# Fitting a helical minibinder to ribosomal protein uL6

How can a binder cover greasy side chains when charged groups and exposed backbone lie right beside them? Burying hydrocarbon is generally favorable, but polar groups that lose their water need new partners. This site on eukaryotic large ribosomal subunit protein uL6 posed both demands at once.

The target sequence: MKTIKSNQTVKAPEGVELRVKSRRVTVKGPRGTLHREFKHLAVDIRQISKREIIVEKWFGIRKELAAVRTVCSHVENMIKGVTMGYKYKMRSVYAHFPINVVISESNSMVEIRNFLGEKFTRRVRMLKGVSCVASKVKDEFILEGNDIELVSRSAALIQQSTTVKNKDIRKFLDGVYVSEKGHVVEELQ

The starting design, an 89-residue minibinder: PTLDEKNRRAANMIIEGMIENAIQFYRRHFEGKVDPRSVLRKFRRMKRRIARVVEGNPMPSEEGFKRVLRKVRRALEDFLEELLEEANQ

Co-folded model of the target and the binder:
Amino acid sequence: MKTIKSNQTVKAPEGVELRVKSRRVTVKGPRGTLHREFKHLAVDIRQISKREIIVEKWFGIRKELAAVRTVCSHVENMIKGVTMGYKYKMRSVYAHFPINVVISESNSMVEIRNFLGEKFTRRVRMLKGVSCVASKVKDEFILEGNDIELVSRSAALIQQSTTVKNKDIRKFLDGVYVSEKGHVVEELQ
Amino acid sequence: PTLDEKNRRAANMIIEGMIENAIQFYRRHFEGKVDPRSVLRKFRRMKRRIARVVEGNPMPSEEGFKRVLRKVRRALEDFLEELLEEANQ
């Protein structure tokens, strides 16, 4: 059964502008500008004002109505990205061989050394707009960026870089894992 | 939040990654070699054991946090060792 209409609005705070052209949304804020296309979702996206958009579907089935919430969530994440940014913390986990993480190439490369005692160094380049930063906490480093998709994907690449291919059960759990998801600019009140 | 609460959130994220790695390891080395119903039963048992470890052990310190991860590692290793034994029958 189709629902006559489903909609949801997204309002941006002061200092953030939203722009919609077809199903392409542009979000401009203090930290920069993000673009995202929603071509594969069967919803309508309309501009209400400089800081407000509406996502709607008329006569939609349940799957299509869920897409309304999904698009709104993505735009909200973009707003947070251009205002507060995204910060993922990653922790090295090991049983025996301490994992040595080195940050190089102007905060764009993560080098993983001594993984399982190996002499081979794993190198993972951060995706566009994502930087890696050392932490004062042992066995921890930080990824930062405005685009949550690129920060999350960069973290996944690092975690996948320590995948163990052999059948040694005892070695497959060592690695570098996401331990916290947060924002670069902490909210005050 | 308290250090215990922060460590619990961090542990849960790391544990999710460790479980994903265990599933990938299973698919790479054991899929098609063991009964999938037996795998599911053992997996559920392993997950219950992990839940008990996390719920039953405070993590107000780095040492407590690492102790929980060691216990979780053991639960995952036991799960895969059981699959290895079944595959070698």

The binder met the target with its first and third helices. All structures and binding effects here were model predictions, and experiments might show something different.

## 1. A22K

Binder Ala22, in helix 1, rested against target Phe172. Replacing it with lysine gave a poorer predicted binder than the start. Lys22 hydrogen-bonded to the backbone of that phenylalanine, but binder Asn21 lost its bond to target Tyr177, and nearby packing thinned. The long, charged chain probably unsettled its neighbors.

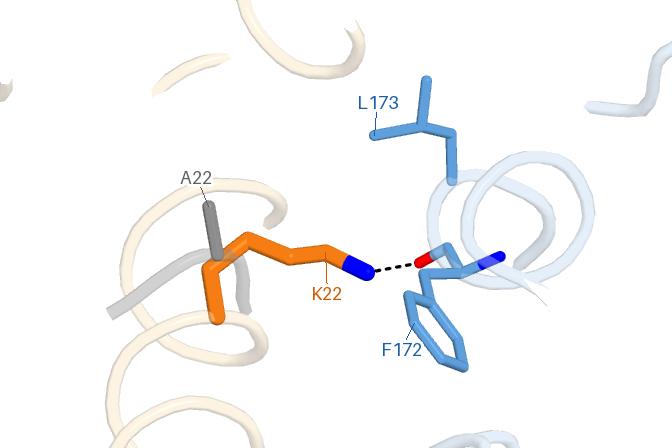
A22K beside target Phe172 and Leu173, with the old side chain gray, the new one orange and target residues blue. Throughout, dashed lines are the polar contacts of just the one model drawn; a bond that most other predictions lack is treated as absent in the text.

## 2. A22I/E77Y

This variant put isoleucine at position 22, next to target Phe172, and tyrosine in place of helix 3's Glu77, which touched target Ile169. Predicted binding was about the same, so the start stayed. Ile22 shifted to target Leu173, while Tyr77 lay across target Ile169, Arg170 and Leu173 and bonded to the arginine's backbone. The extra contacts brought no net gain.

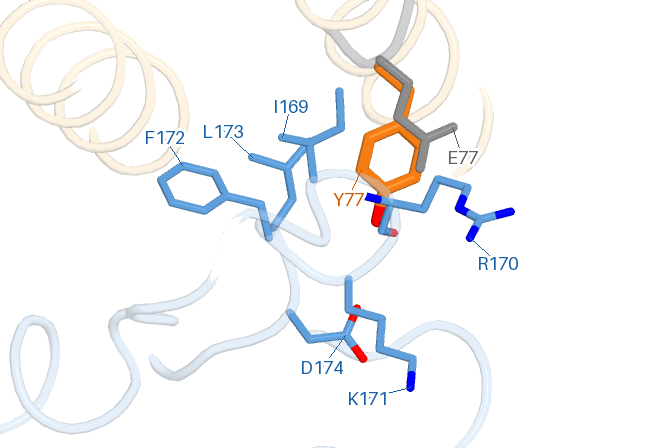
E77Y with target Ile169, Arg170 and Leu173.

## 3. L80V

Binder Leu80, in helix 3, sat against target Ile169 and Phe172. Shortening it to valine was predicted to stabilize the complex, and this became the best design so far. Val80 kept both partners, while binder Glu77 drew away from target Ile169. A subtle easing of the fit was possible, but the contacts did not explain the gain.

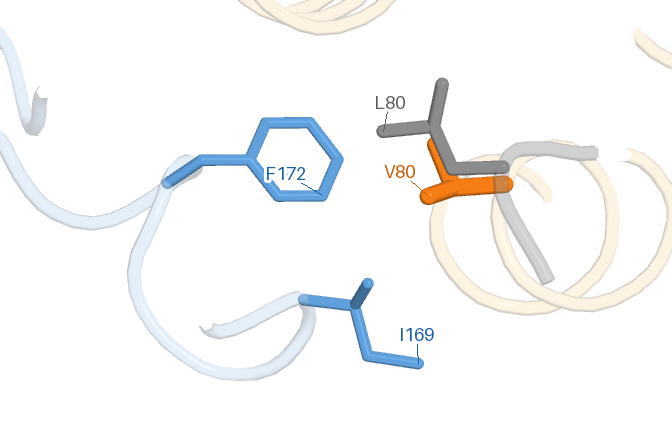
L80V with target Ile169 and Phe172.

## 4. M13F/E77Q

In helix 1, Met13 lay along the target strand from Val178 to Lys181; binder Glu77 now only grazed the loop around target Ile169. With phenylalanine and glutamine in their places, expected affinity hardly moved, and neither was kept. Phe13 held the strand except for Val178, and Gln77 remained peripheral. A ring apparently served about as well as a flexible hydrophobic chain.

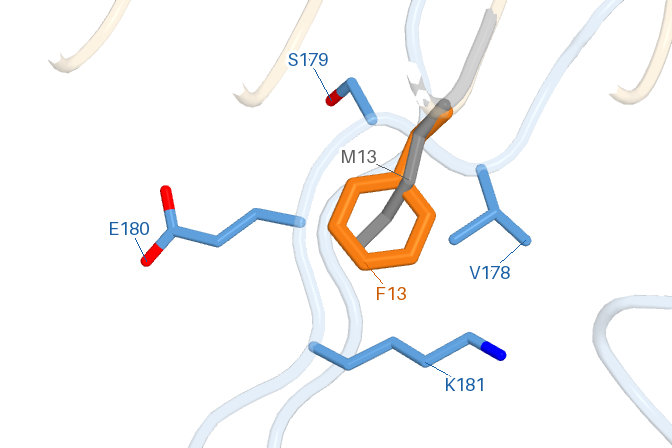
M13F with target Val178, Ser179, Glu180 and Lys181.

## 5. F43Y/L84E

Neither Phe43 in helix 2 nor Leu84 in helix 3 had a lasting target contact. When they became tyrosine and glutamate, the modelled interface improved, and both were carried forward. Tyr43 stayed off the target, Glu84 brushed target Lys167 and Ile169, and binder Glu77 regained its hold on that isoleucine. An acid near the lysine may have helped, though neither substitution was tested alone.

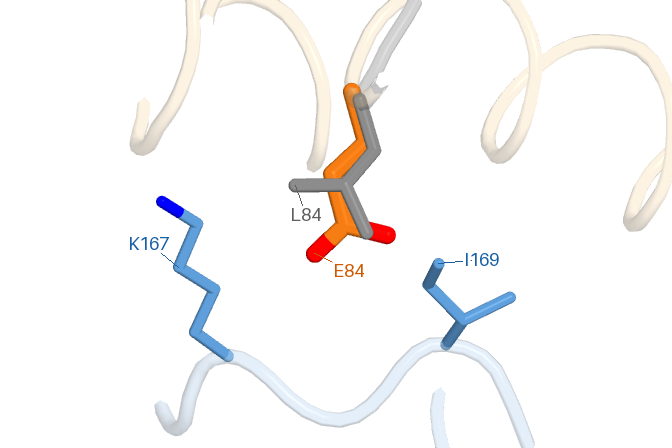
L84E with target Lys167 and Ile169.

## 6. I14A/N21L

Binder Ile14 nestled among target Arg91, Val93, Tyr177 and Ser179, while Asn21, also in helix 1, hydrogen-bonded to target Tyr177 and the Phe172 backbone. Substituting alanine and leucine made predicted binding far weaker, and the pair was dropped. The binder could not be placed reliably, leaving no new contacts to read. Removing hydrophobic bulk and a polar anchor together plausibly left helix 1 too little grip.

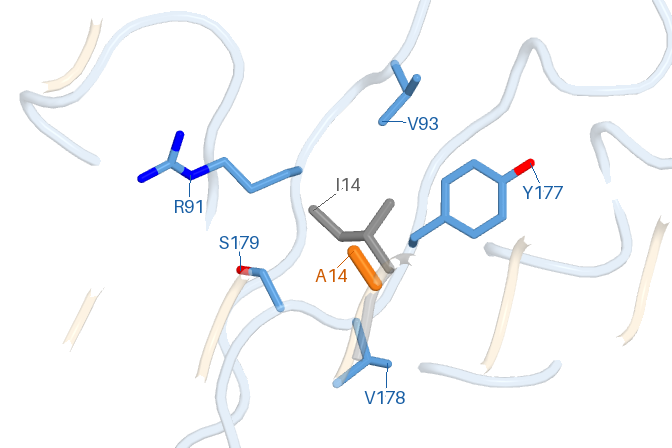
I14A with target Arg91, Val93, Tyr177 and Ser179.

## 7. N21F/F25I

Here phenylalanine replaced the binder's hydrogen-bonding Asn21, and isoleucine replaced Phe25, which covered target Lys167, Asp168, Ile169 and Phe172. The result was a comparable predicted binder and was not adopted. Phe21 pressed on target Gln159, Phe172 and Tyr177, while Ile25 kept only its hydrophobic partners. New packing, along with a bond from binder Gln24 to target Gln160, may have offset the losses.

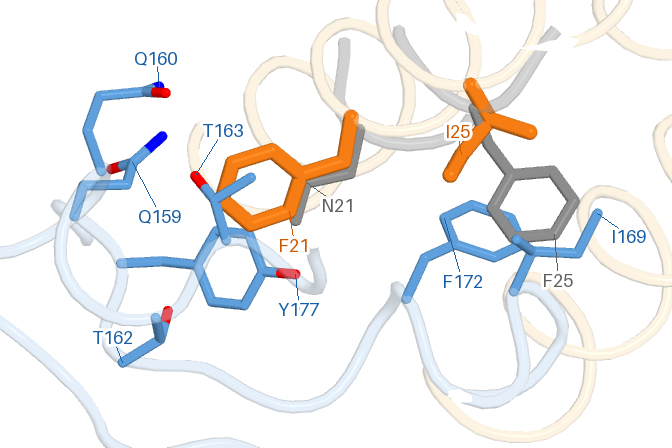
N21F/F25I with target Gln159, Ile169, Phe172 and Tyr177.

## 8. M13R/L69M

Binder Met13, on the target's Val178 to Lys181 strand, became arginine, and helix 3's Leu69, which skimmed target Val93, became methionine. The pair was expected to reduce affinity and was set aside. Arg13 lost target Val178, and Met69 found no steady partner. Positive charge beside target Lys181 may have been unwelcome, although Glu180 lay there too and either substitution could have been responsible.

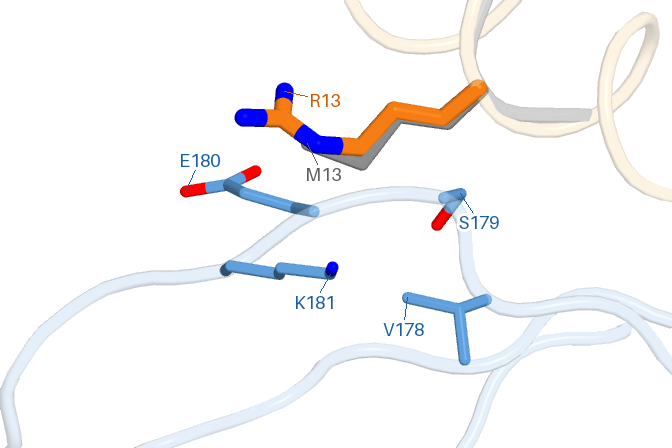
M13R with the target stretch from Val178 to Lys181.

## 9. K66G/R73W

On helix 3, Lys66 formed a salt bridge with target Asp139, and Arg73 formed one with target Asp174 while leaning on Ala95 and Leu173. Glycine and tryptophan at these positions were predicted to destabilize the complex greatly, so neither stayed. Gly66 lost touch with the target, and Trp73 spread onto target Val93 and Tyr94. Broader packing apparently could not replace the charge pairs, and glycine may also have loosened the helix.

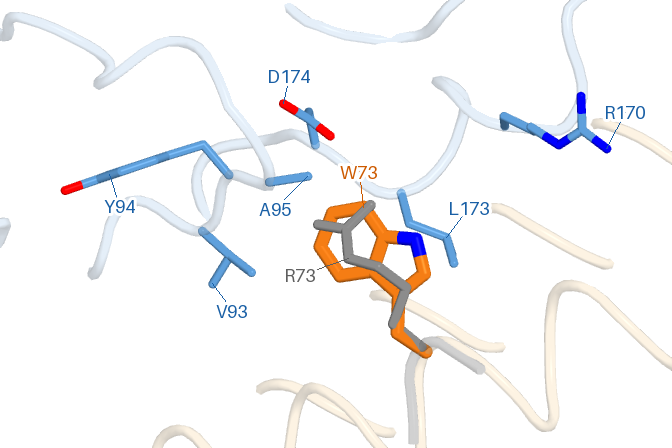
R73W with target Val93, Tyr94, Ala95, Leu173 and Asp174.

## 10. N21R/V80F

Binder Asn21, bonded to target Tyr177 and the Phe172 backbone, became arginine; binder Val80, against target Ile169 and Phe172, became phenylalanine. Predicted binding was stronger, making this the best design so far.

Arg21 hydrogen-bonded to the backbones of target Gln159, Thr162, Phe172 and Asp174, and to the Thr162 side chain, while lying against Phe172 and Tyr177. Arginine's flat tip donates hydrogen bonds in several directions, which probably suited this cluster of oxygens. Phe80 kept valine's partners, and binder Glu77 and Glu81 gained salt bridges to target Arg170. The credit belonged to the pair, since neither substitution was isolated.

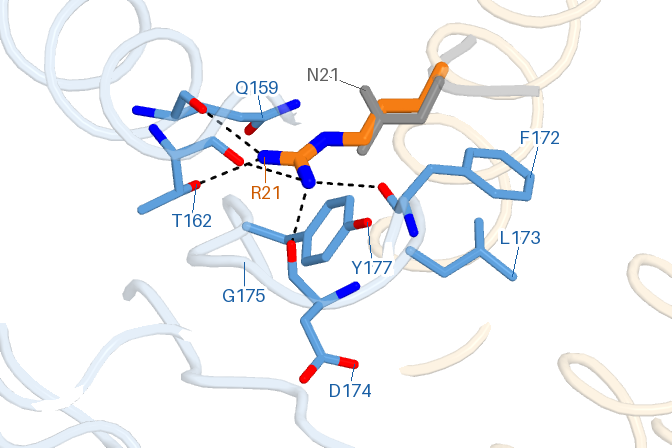
N21R with target Gln159, Thr162, Phe172, Asp174 and Tyr177.

## 11. K66R

Arginine replaced binder Lys66, the partner of target Asp139. The modelled interface was essentially unchanged, and lysine stayed. Arg66 preserved the salt bridge but also approached the like charge of target Arg91, which may have cancelled any benefit.

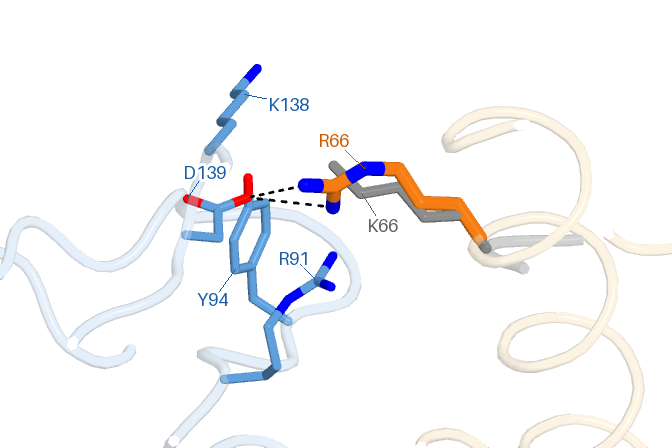
K66R with target Arg91 and Asp139.

## 12. F25N/K66Y

Binder Phe25, spanning target Lys167 to Ile169 and Phe172, became asparagine, while binder Lys66, paired with target Asp139, became tyrosine. This was a poorer predicted binder and went no further. Asn25 retained only target Phe172, Tyr66 traded the salt bridge for a hydrogen bond, and the bridges to target Arg170 disappeared. Reduced loop coverage and lost charge pairing were both plausible causes.

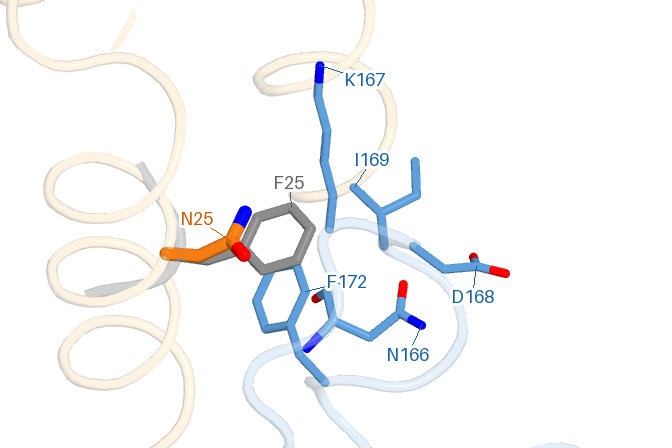
F25N with target Lys167, Asp168, Ile169 and Phe172.

## 13. E62A/E77D

Two helix 3 acids changed: Glu62, bridged to target Arg91, became alanine, and Glu77, touching target Ile169 and bridged to Arg170, became aspartate. The modelled interface deteriorated, so both glutamates stayed. Ala62 left the target, Asp77 reached only Ile169, and binder Lys66 lost target Asp139. Aspartate seemed too short for the bridge, though position 77 had tolerated substitutions before that bridge formed.

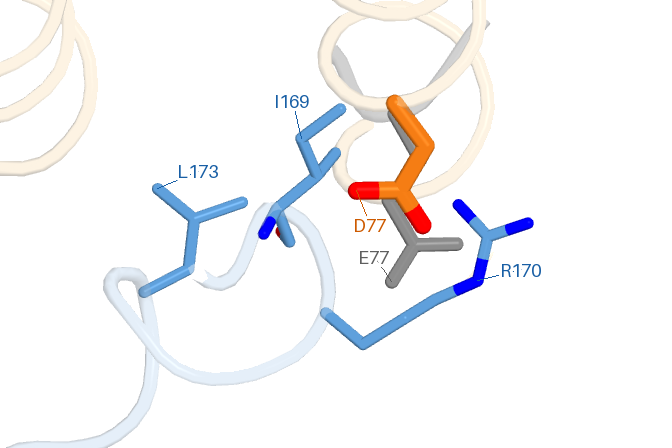
E77D with target Ile169, Arg170 and Leu173.

## 14. H29Q/F30E

Near the end of helix 1, His29 bonded to the target's Lys165 backbone and touched Asn166 and Lys167, with binder Phe30 also against that last lysine. Switching to glutamine and glutamate weakened predicted binding, and the variant was discarded. Gln29 barely reached the loop, and Glu30 made no lasting contact despite its complementary charge. The rings probably offered the loop a better resting surface.

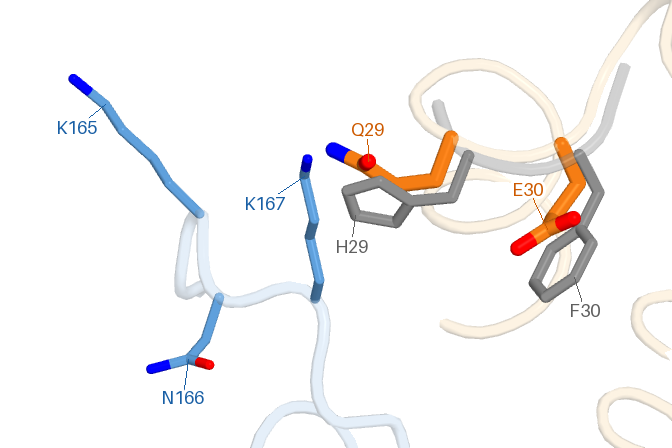
H29Q/F30E with target Lys165, Asn166 and Lys167.

## 15. L69Y/E84H

Binder Leu69 only skimmed target Val93, as binder Glu84 did target Lys167 and Ile169. Tyrosine and histidine in their places were expected to reduce affinity sharply and were not retained. Tyr69 met target Val93 and bonded to Asp174, His84 lost contact, and binder Glu81 lost its bridge to target Arg170. Crowding near target Asp174 or the missing acid may have mattered, but the contacts did not fully explain so large a drop.

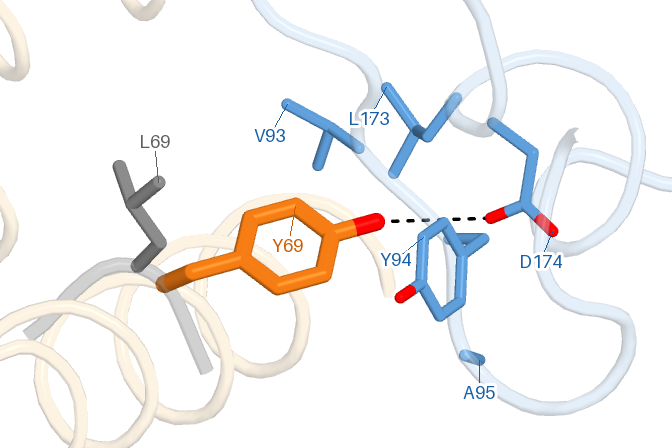
L69Y with target Val93 and Asp174.

## 16. R73G

Binder Arg73, which lay on target Ala95 and Leu173 and paired with Asp174, was cut back to glycine. This lone substitution was predicted to destabilize the complex, so arginine remained. Gly73 scarcely reached target Leu173, and some helix 1 contacts also slipped. The likely cost was losing charge and packing together, perhaps with added helix flexibility.

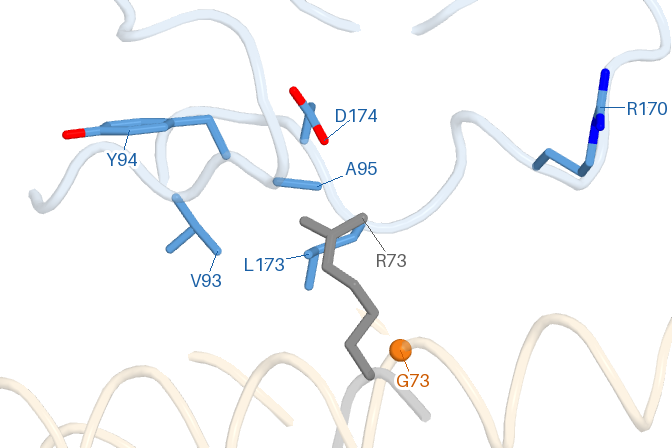
R73G with target Ala95, Leu173 and Asp174.

## 17. F65Y/L76K

In helix 3, Phe65 leaned on target Arg91, and Leu76 on target Leu173. With tyrosine and lysine there, predicted binding was weaker, and the best design so far stood. Both new residues kept the same partners, so the contacts revealed little. One possibility was the cost of holding a charged lysine against hydrophobic surface.

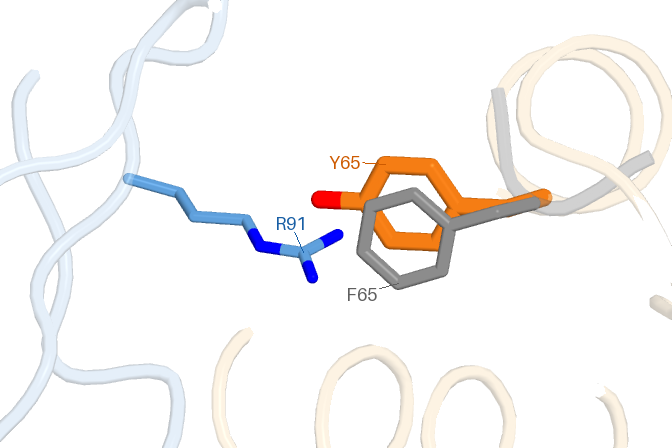
F65Y with target Arg91.

## 18. R28Y/F65D

Helix 1's Arg28, alongside target Lys165, became tyrosine, and binder Phe65, on target Arg91, became aspartate. The outcome was a far poorer predicted binder, which was not kept. Tyr28 only grazed its lysine, Asp65 made no steady contact, and the salt bridges from binder Glu62 and Lys66 vanished. The Phe65 ring may have helped keep those neighboring charge pairs aligned.

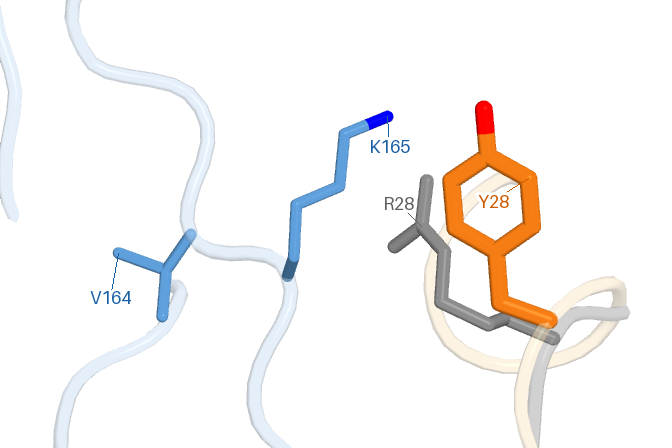
R28Y with target Val164 and Lys165.

## What the target wants from a binder

The overall best was variant 10, which differed from the start by N21R/F43Y/L80F/L84E. It was a far better predicted binder than the start, with a confidently modelled interface.

Its sequence: PTLDEKNRRAANMIIEGMIERAIQFYRRHFEGKVDPRSVLRKYRRMKRRIARVVEGNPMPSEEGFKRVLRKVRRALEDFFEELEEEANQ

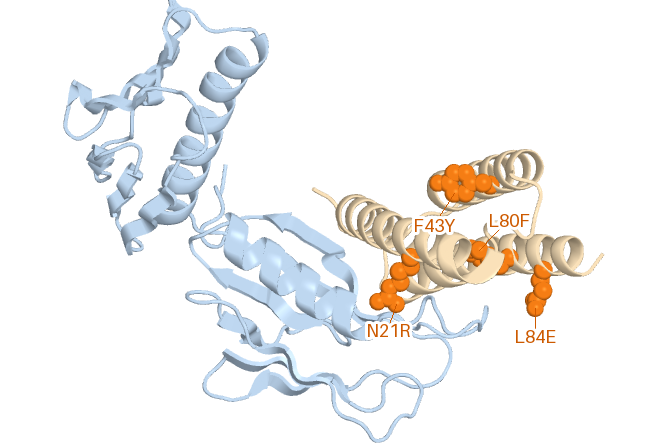
The final complex, with the target pale blue, the binder pale orange and side chains that differ from the start as orange spheres.

On helix 1, the predictions favored hydrophobic side chains at positions 13 and 14 against the target's strands, and rings at 25, 29 and 30 along its lysine-rich loop. Arginine at 21, introduced together with Phe80, supplied hydrogen bonds to exposed target backbone. Nonpolar residues at binder positions 18, 22, 76 and 80 covered target Ile169, Phe172 and Leu173, with no simple size rule at 80.

On helix 3, they favored complementary charges with enough reach: Glu62 for target Arg91, lysine or arginine at 66 for target Asp139, Arg73 for target Asp174, and Glu77 and Glu81 for target Arg170. Binder Phe65 and a peripheral acid at 84 appeared to support this arrangement.

The predictions argued against lysine on the hydrophobic patch, glycine in place of salt-bridging residues, and small or polar replacements for hydrophobic anchors, though much of that evidence came from paired substitutions. Extra contacts alone did not ensure stronger predicted binding.